# Designing a minibinder for ribosomal protein uL22

The target is uL22, a protein of the large ribosomal subunit, from the Terrabacteria group. Its site is a mostly helical surface with adjoining loops, where hydrophobic side chains lie among charged ones, many of them basic.

Target sequence: MEVKAVSKWVRTGPRKLRKYADLVRNEPISRARGLLHVHPSPAAKALLKALDSAVANAENNHNLDVEDLRIKALMVDGAMKIPRLKPRARGRADRFYHRSCHITVVVTDEA

Starting binder, 79 residues: SPEREEDLRLQRKGYDMFLEKFLAIKEAYQNGEISREEYERKKRLHAEIMEEIGEELPESDDYRELYDEYKGRLERLMQ

A model of the two together, with the target as the first chain:
């Protein structure tokens, strides 16, 4: 059985998140938590939070045991906010972009 | 403090898992189960993550000593 959670609008760049996703993909939940715990970065904490949401969904809504869960998929999609032009002296306009990501976590109890 | 000692214990476990994961990758490469290109990619990934951990360590000799121990072990495995 597969259980999904999506964490939207995570304020971290997709490159770093994908790095940690690659590290923990296909791992048992307990190992994934250990691997991410040594990483004090906001990206690792965001991934842990997304992982915990998927586990909570699996436990509460599907009665799955966390000890039987592993990470099936971790997908990181870049989410761009609408660009905003900022007027500059001398007539040049600059664009500001706020970067965020959506994290999709799929956990499973299947081997 | 008890909280700090527990955190260091959890960090040691996490470092152990990190090294075990890299060792498994190295063994897969030595057994011909993954390509040299894939092994080099995984090696770079692990090295980059280890560097990032070092950049963000709490200011404490205990955390630095633990990190230095495991960084050295990872480097030897990568040789």
């Amino acid at each position: 059985m597969e259980v999904k959670a999506v964490s939207k609008w995570v304020r971290t760049g997709p490159r770093k998140l994908r790095k940690y996703a690659d590290l923990v993909r296909n791992e048992p939940i307990s190992r994934a938590r250990g691997l991410l715990h040594v990483h004090p970065s906001p990206a690792a904490k965001a991934l842990l939070k997304a992982l915990d949401s998927a586990v909570a969904n699996a436990e509460n809504n599907h009665n799955l045991d966390v000890e039987d869960l592993r990470i099936k998929a971790l997908m990181v999609d870049g989410a761009m906010k609408i660009p905003r032009l900022k007027p500059r002296a001398r007539g040049r306009a600059d664009r500001f972009y706020h970067r965020s990501c959506h994290i999709t976590v799929v956990v499973t109890d299947e081997a | 403090s008890p909280e700090r000692e527990e955190d260091l214990r959890l960090q040691r476990k996490g470092y152990d898992m990190f090294l075990e994961k890299f060792l498994a990758i190295k063994e897969a490469y030595q057994n011909g189960e993954i390509s040299r290109e894939e092994y080099e990619r995984k090696k770079r990934l692990h090295a980059e993550i280890m560097e990032e951990i070092g950049e963000e360590l709490p200011e404490s000799d205990d955390y630095r000593e633990l990190y230095d121990e495991y960084k050295g072990r990872l480097e030897r495995l990568m040789q």

Initially, binder helix 1 lies along target R31, G34, L35, H37 and V38, while helix 2 meets target K19, Y20, D22 and H39. Both reach target L23. All structures and binding changes here are computed predictions, with nothing measured in a laboratory.

Each variant is compared with the template, the best design so far, and its edits carry forward only if it becomes the new template. Edits always name binder residues. They come in groups, so explanations are inferences.

1. What do M17Y, F18N and L45F do to affinity? Binder M17 rests on target R31, G34 and L35, F18 on target L23 and L35, and L45 on target K19 and D22. Predicted affinity falls sharply, and no reliable binding arrangement emerges. Polar asparagine may suit the leucine patch poorly, and the new rings may crowd their neighbours.

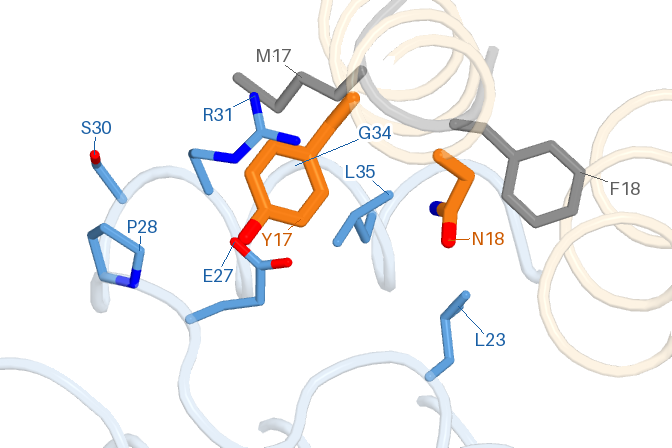
M17Y and F18N on the template's pose near target L23, R31, G34 and L35, with old side chains gray, new ones orange and target residues blue. Here and below, any dashes link polar atoms that lie close in one sampled model; the text follows the consensus of the predictions, so the two can differ.

2. Suppose E48L, I49V and E56R enter helix 2: what happens? Binder E48 pairs with target K19, I49 nestles among target K19, Y20, L23 and H39, and E56 meets target P40 and S41. Binding is expected to weaken greatly, with the binder's placement uncertain. Removing acids beside a basic surface and shrinking a central side chain could both contribute.

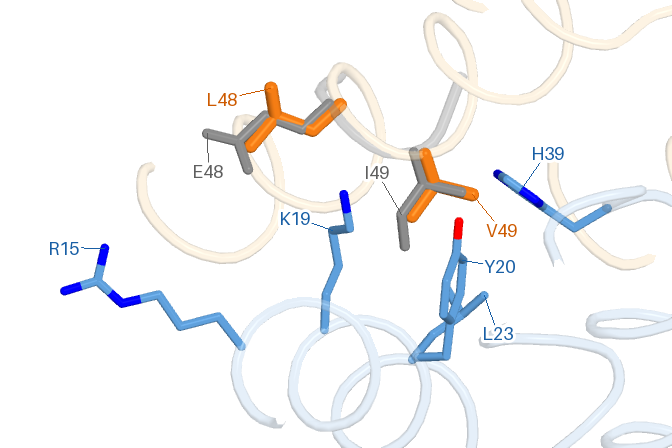
I49V and E48L beside target K19, Y20, L23 and H39.

3. Which way does binding move with D7M, Q11N and I49K? Binder D7 hydrogen-bonds to target H37, Q11 grazes target H37 and V38, and I49 sits against target Y20 and L23. The prediction moves steeply downward, leaving no trustworthy contacts. A plausible cause is lysine's charge entering a hydrophobic spot beside target K19.

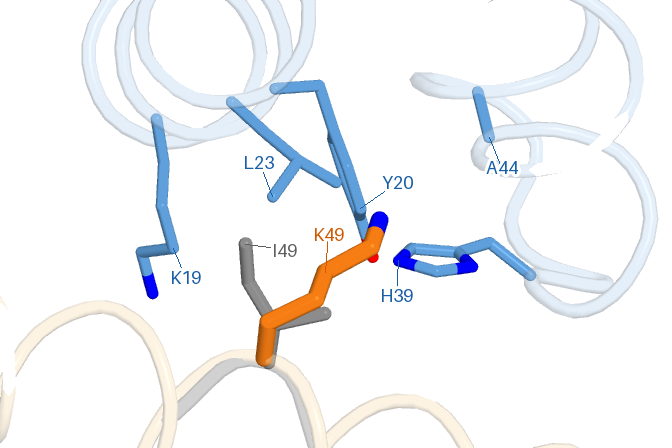
I49K on the template's pose, among target K19, Y20, L23 and H39.

4. How do Q11M, K21A and I53K affect recognition? Binder Q11 brushes target H37 and V38, K21 touches target L23 and L35 and forms a salt bridge with target E27, and I53 covers target V38 and H39. Modelled recognition suffers badly, and the complex is poorly defined. Losing the bridge and charging a nonpolar contact may both hurt.

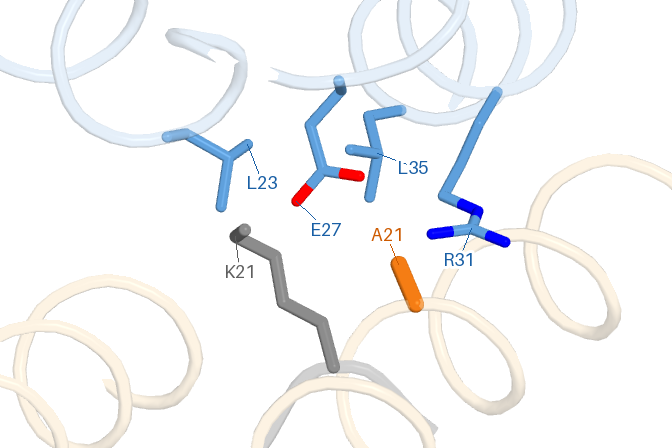
K21A near target L23, E27, R31 and L35.

5. What do L10K, Y15F and I53V do to affinity? Binder L10 leans on target H37, Y15 on target V38, and I53 on target V38 and H39. They raise predicted affinity greatly, and this variant becomes the template. Binder K10 and F15 keep those partners, while V53 retains only target H39. Target V38 gains a backbone hydrogen bond from binder Q11 and contact with binder F18, and binder E52 gains a salt bridge to target K16. Binder D7 loses its bond to target H37, F18 leaves target L35, and E48 loses its bridge to target K19. Slightly smaller side chains may let the helices settle around target V38, though no edit can be credited alone.

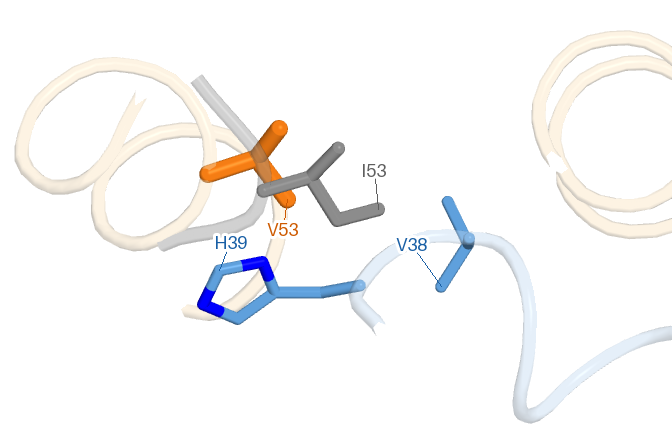
I53V beside target V38 and H39.

6. Suppose the binder takes K10S, K21A and V53R: what follows? Binder K10 touches target H37, K21 spans target L23 and E27, and V53 meets target H39. Predicted binding weakens severely, without a dependable pose. Shortening the lysines probably sacrifices their contacts, and arginine may be too long and polar for valine's place.

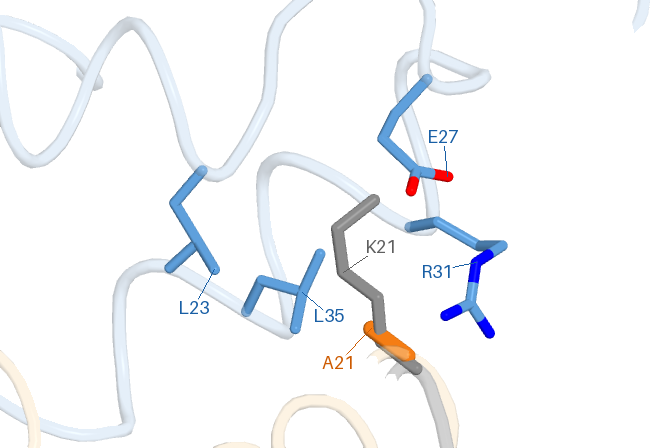
K21A on the template's pose, near target L23, E27, R31 and L35.

7. In which direction do M17E, K21A and E52R shift binding? Binder M17 covers target R31, G34 and L35, K21 pairs with target E27, and E52 engages target K16, K19, Y20 and H39. Computed binding drops steeply, and new contacts cannot be assigned. Arginine facing two target lysines suggests repulsion, possibly compounded by lost packing along helix 1.

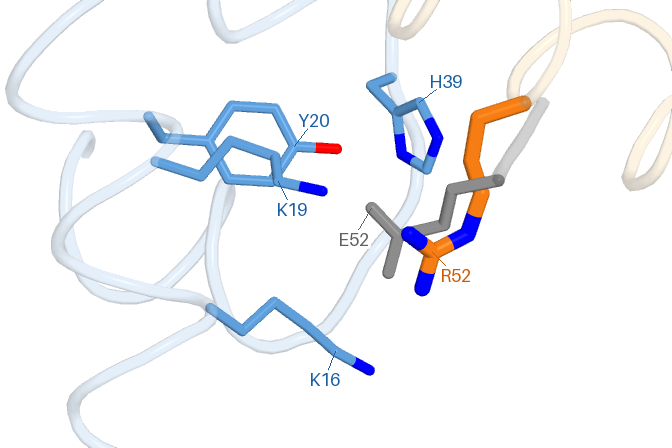
E52R among target K16, K19, Y20 and H39.

8. How well is the target recognised with L45R, E52R and V53Y? Binder L45 lies against target K19 and D22, E52 bridges target K16 and K19, and V53 touches target H39. Predicted recognition is far poorer, with no convincing fit. Both arginines bring positive charge toward target K19, and tyrosine may overfill the space beside target H39.

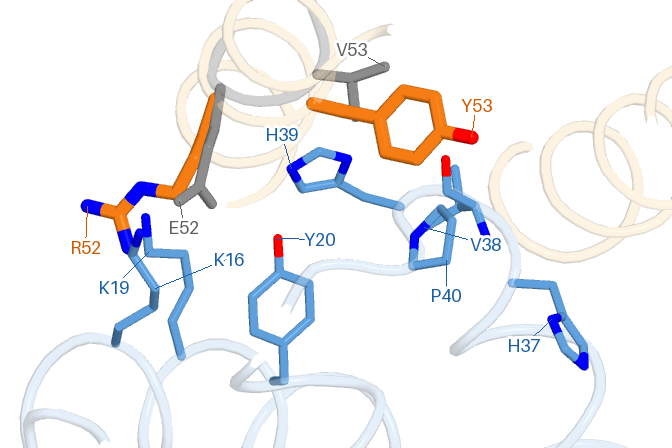
E52R and V53Y on the template's pose, near target K16, K19, Y20, V38 and H39.

9. What becomes of affinity with K21A, E27R and Q30R? Binder K21 contacts target L23 and E27, whereas the binder's own E27 and Q30 have no lasting target partner. Predicted affinity is reduced. Binder A21 now touches target L35, the salt bridge is gone, and other helix 1 contacts rearrange. Neither arginine settles against the target, so losing the lysine is the likeliest cause, although their added charge could matter.

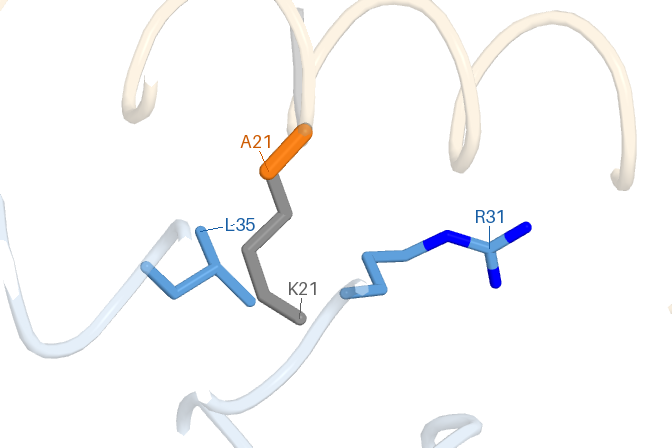
K21A near target R31 and L35, with the old binder laid onto the new pose.

10. Suppose G14D, K21Y and E56D are introduced: how does binding respond? Binder G14 skims target G34, L35, H37 and V38, K21 pairs with target E27, and E56 reaches target K16 and H39. Binding is expected to be much weaker, and the pose is unresolved. Aspartate may not fit where glycine sits, and the other edits may break salt bridges.

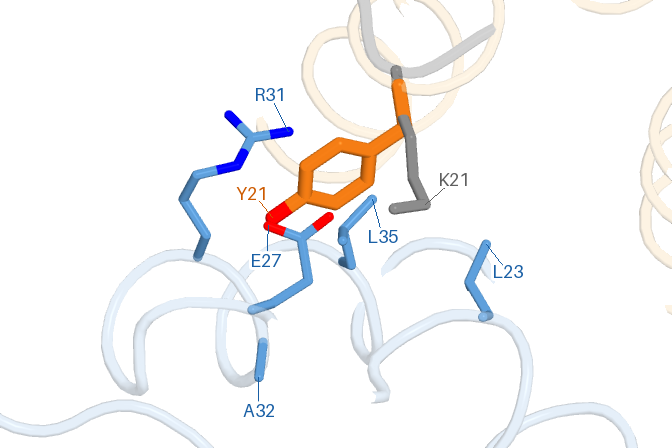
K21Y on the template's pose, beside target L23, E27, R31 and L35.

11. Which way do K10Y, Q11I and E56K take binding? Binder K10 meets target H37, Q11 hydrogen-bonds to the backbone of target V38, and E56 engages target K16 and H39. Modelled binding deteriorates sharply. Binder Y10 keeps target H37, I11 only grazes target V38, and K56 shifts to target P40 and S41. Isoleucine's side chain cannot hydrogen-bond and lysine cannot pair with target K16, which may explain the loss.

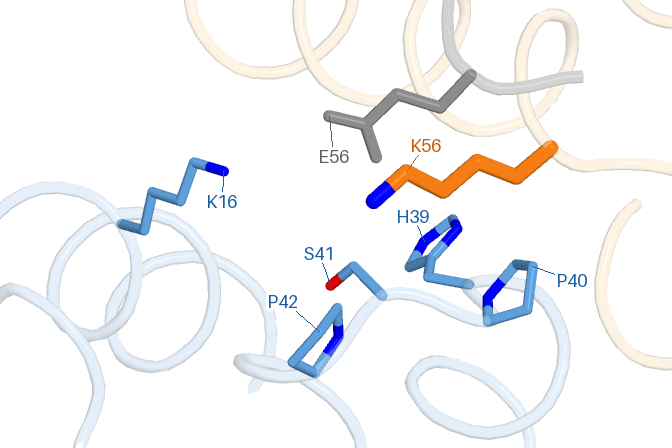
E56K near target K16, H39, P40 and S41.

12. What effect do K10N, Q11Y and K21E have on recognition? Binder K10 and Q11 hold target H37 and V38 respectively, while K21 contacts target L23 and E27. Recognition suffers heavily in the prediction, which cannot place the binder securely. Glutamate probably repels target E27, and tyrosine may not reproduce glutamine's bond to the target backbone.

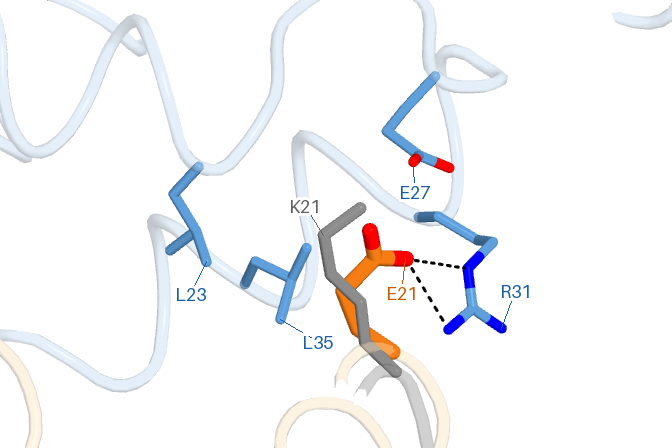
K21E beside target L23, E27, R31 and L35.

13. What do K10M, F15Y and E52K do to affinity? Binder K10 touches target H37, F15 touches target V38, and E52 engages target K16, K19, Y20 and H39. They greatly reduce predicted affinity. Binder M10 and Y15 keep those partners, but K52 merely brushes target H39. The charge reversal looks the likeliest cause, even though binder E48 regains its bridge to target K19.

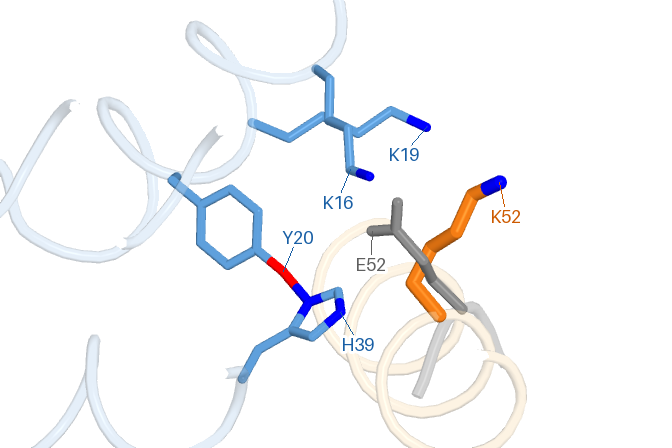
E52K among target K16, K19, Y20 and H39.

14. Suppose the edits are M17L, H46F and E48W: what happens? Binder M17 covers target R31, G34 and L35, H46 scarcely reaches target L23, and E48 has no consistent partner. Binding is predicted to improve, and this variant becomes the template. Binder L17 keeps target G34 and L35, F46 presses against target L23, and W48 lies across target K16, K19 and Y20. The rings probably bury more nonpolar surface, including the lysines' carbon chains, offsetting the bridge lost between binder E52 and target K19.

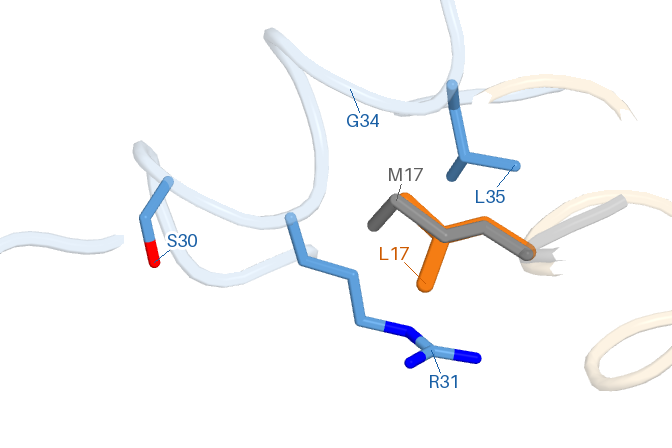
M17L beside target S30, R31, G34 and L35.

15. In which direction does binding go with L17I, K21G and L45A? Binder L17 meets target G34 and L35, K21 meets target L23 and E27, and L45 meets target K19 and D22. Predicted binding goes far down. Binder I17 keeps only target G34, G21 skims target R31 and L35, and A45 touches target D22 and L23. Binder K42 gains hydrogen bonds to the target backbone, apparently too little to replace lost packing and the bridges to target E27 and R31.

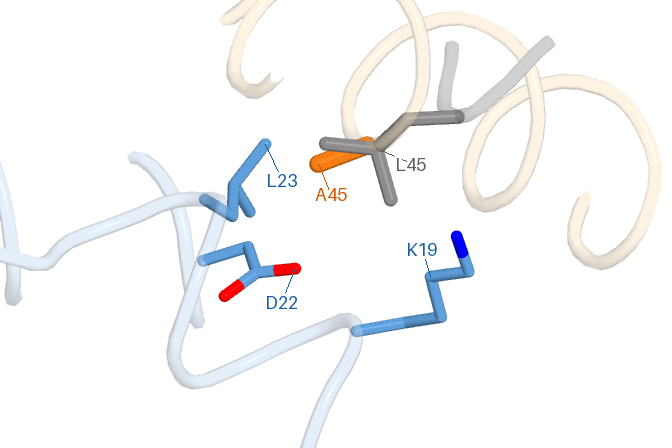
L45A near target K19, D22 and L23.

16. How does recognition fare with E20L, K21T and E56W? Binder E20 pairs with target R31, K21 pairs with target E27, and E56 hydrogen-bonds to target H39. Computed recognition is far worse. Binder L20 finds no stable partner, T21 hydrogen-bonds to target R31, and W56 rests on target P40, S41 and P42. These new contacts seem unable to replace the salt bridges and the packing lost at target H37 and V38.

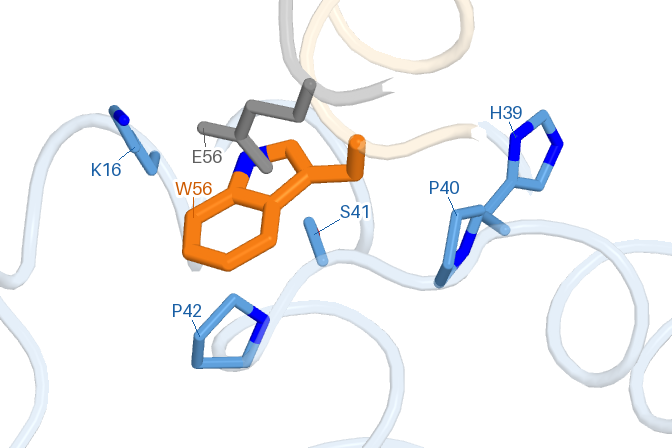
E56W near target K16, H39, P40, S41 and P42.

17. What do Q11M, K21D and E52K do to affinity? Binder Q11 bonds to the backbone of target V38, K21 pairs with target E27, and E52 pairs with target K16. They lower predicted affinity sharply. None of the new side chains holds a target contact, and binder F18 leaves target V38. Both charge reversals probably turn attraction into repulsion.

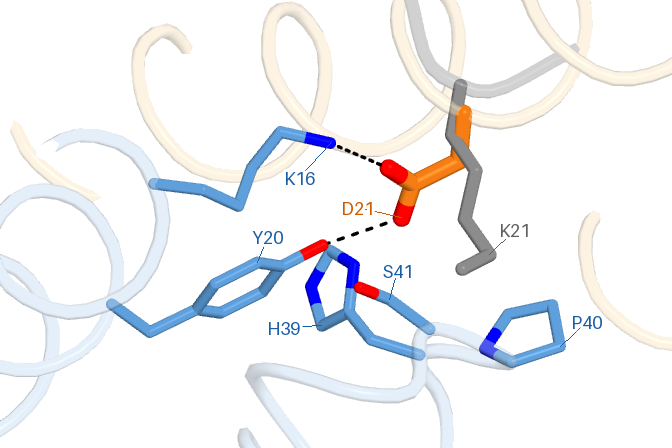
K21D with target K16, Y20, H39, P40 and S41, the old binder laid onto the new pose.

The best design is variant 14, carrying L10K, Y15F, M17L, H46F, E48W and I53V. It is predicted to bind far better than the starting binder, with a confidently modelled interface.

Final sequence: SPEREEDLRKQRKGFDLFLEKFLAIKEAYQNGEISREEYERKKRLFAWIMEEVGEELPESDDYRELYDEYKGRLERLMQ

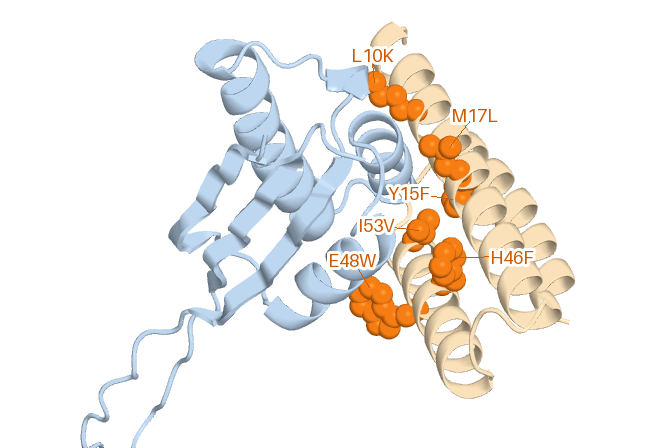
The final complex, with the target pale blue, the binder pale orange and side chains that differ from the start as orange spheres.

The predictions favor a hydrophobic centre: binder F15, L17 and F18 over target L23, G34, L35 and V38, and binder L45, F46, W48 and I49 along the target helix from K16 to L23. Compact binder V53 suits target H39, and binder K10 lies against target H37. The retained edits arrive in groups, so their individual worth is unknown.

Around that centre, the predictions favor matched polar partners: binder K21 with target E27, binder E20 with target R31, binder E52 with target K16, binder E56 with target H39, and binder Q11 with the backbone of target V38. With the same caution about grouped edits, they disfavor replacing binder K21, putting positive charge at binder positions 49, 52, 53 or 56, and making the central hydrophobic contacts polar.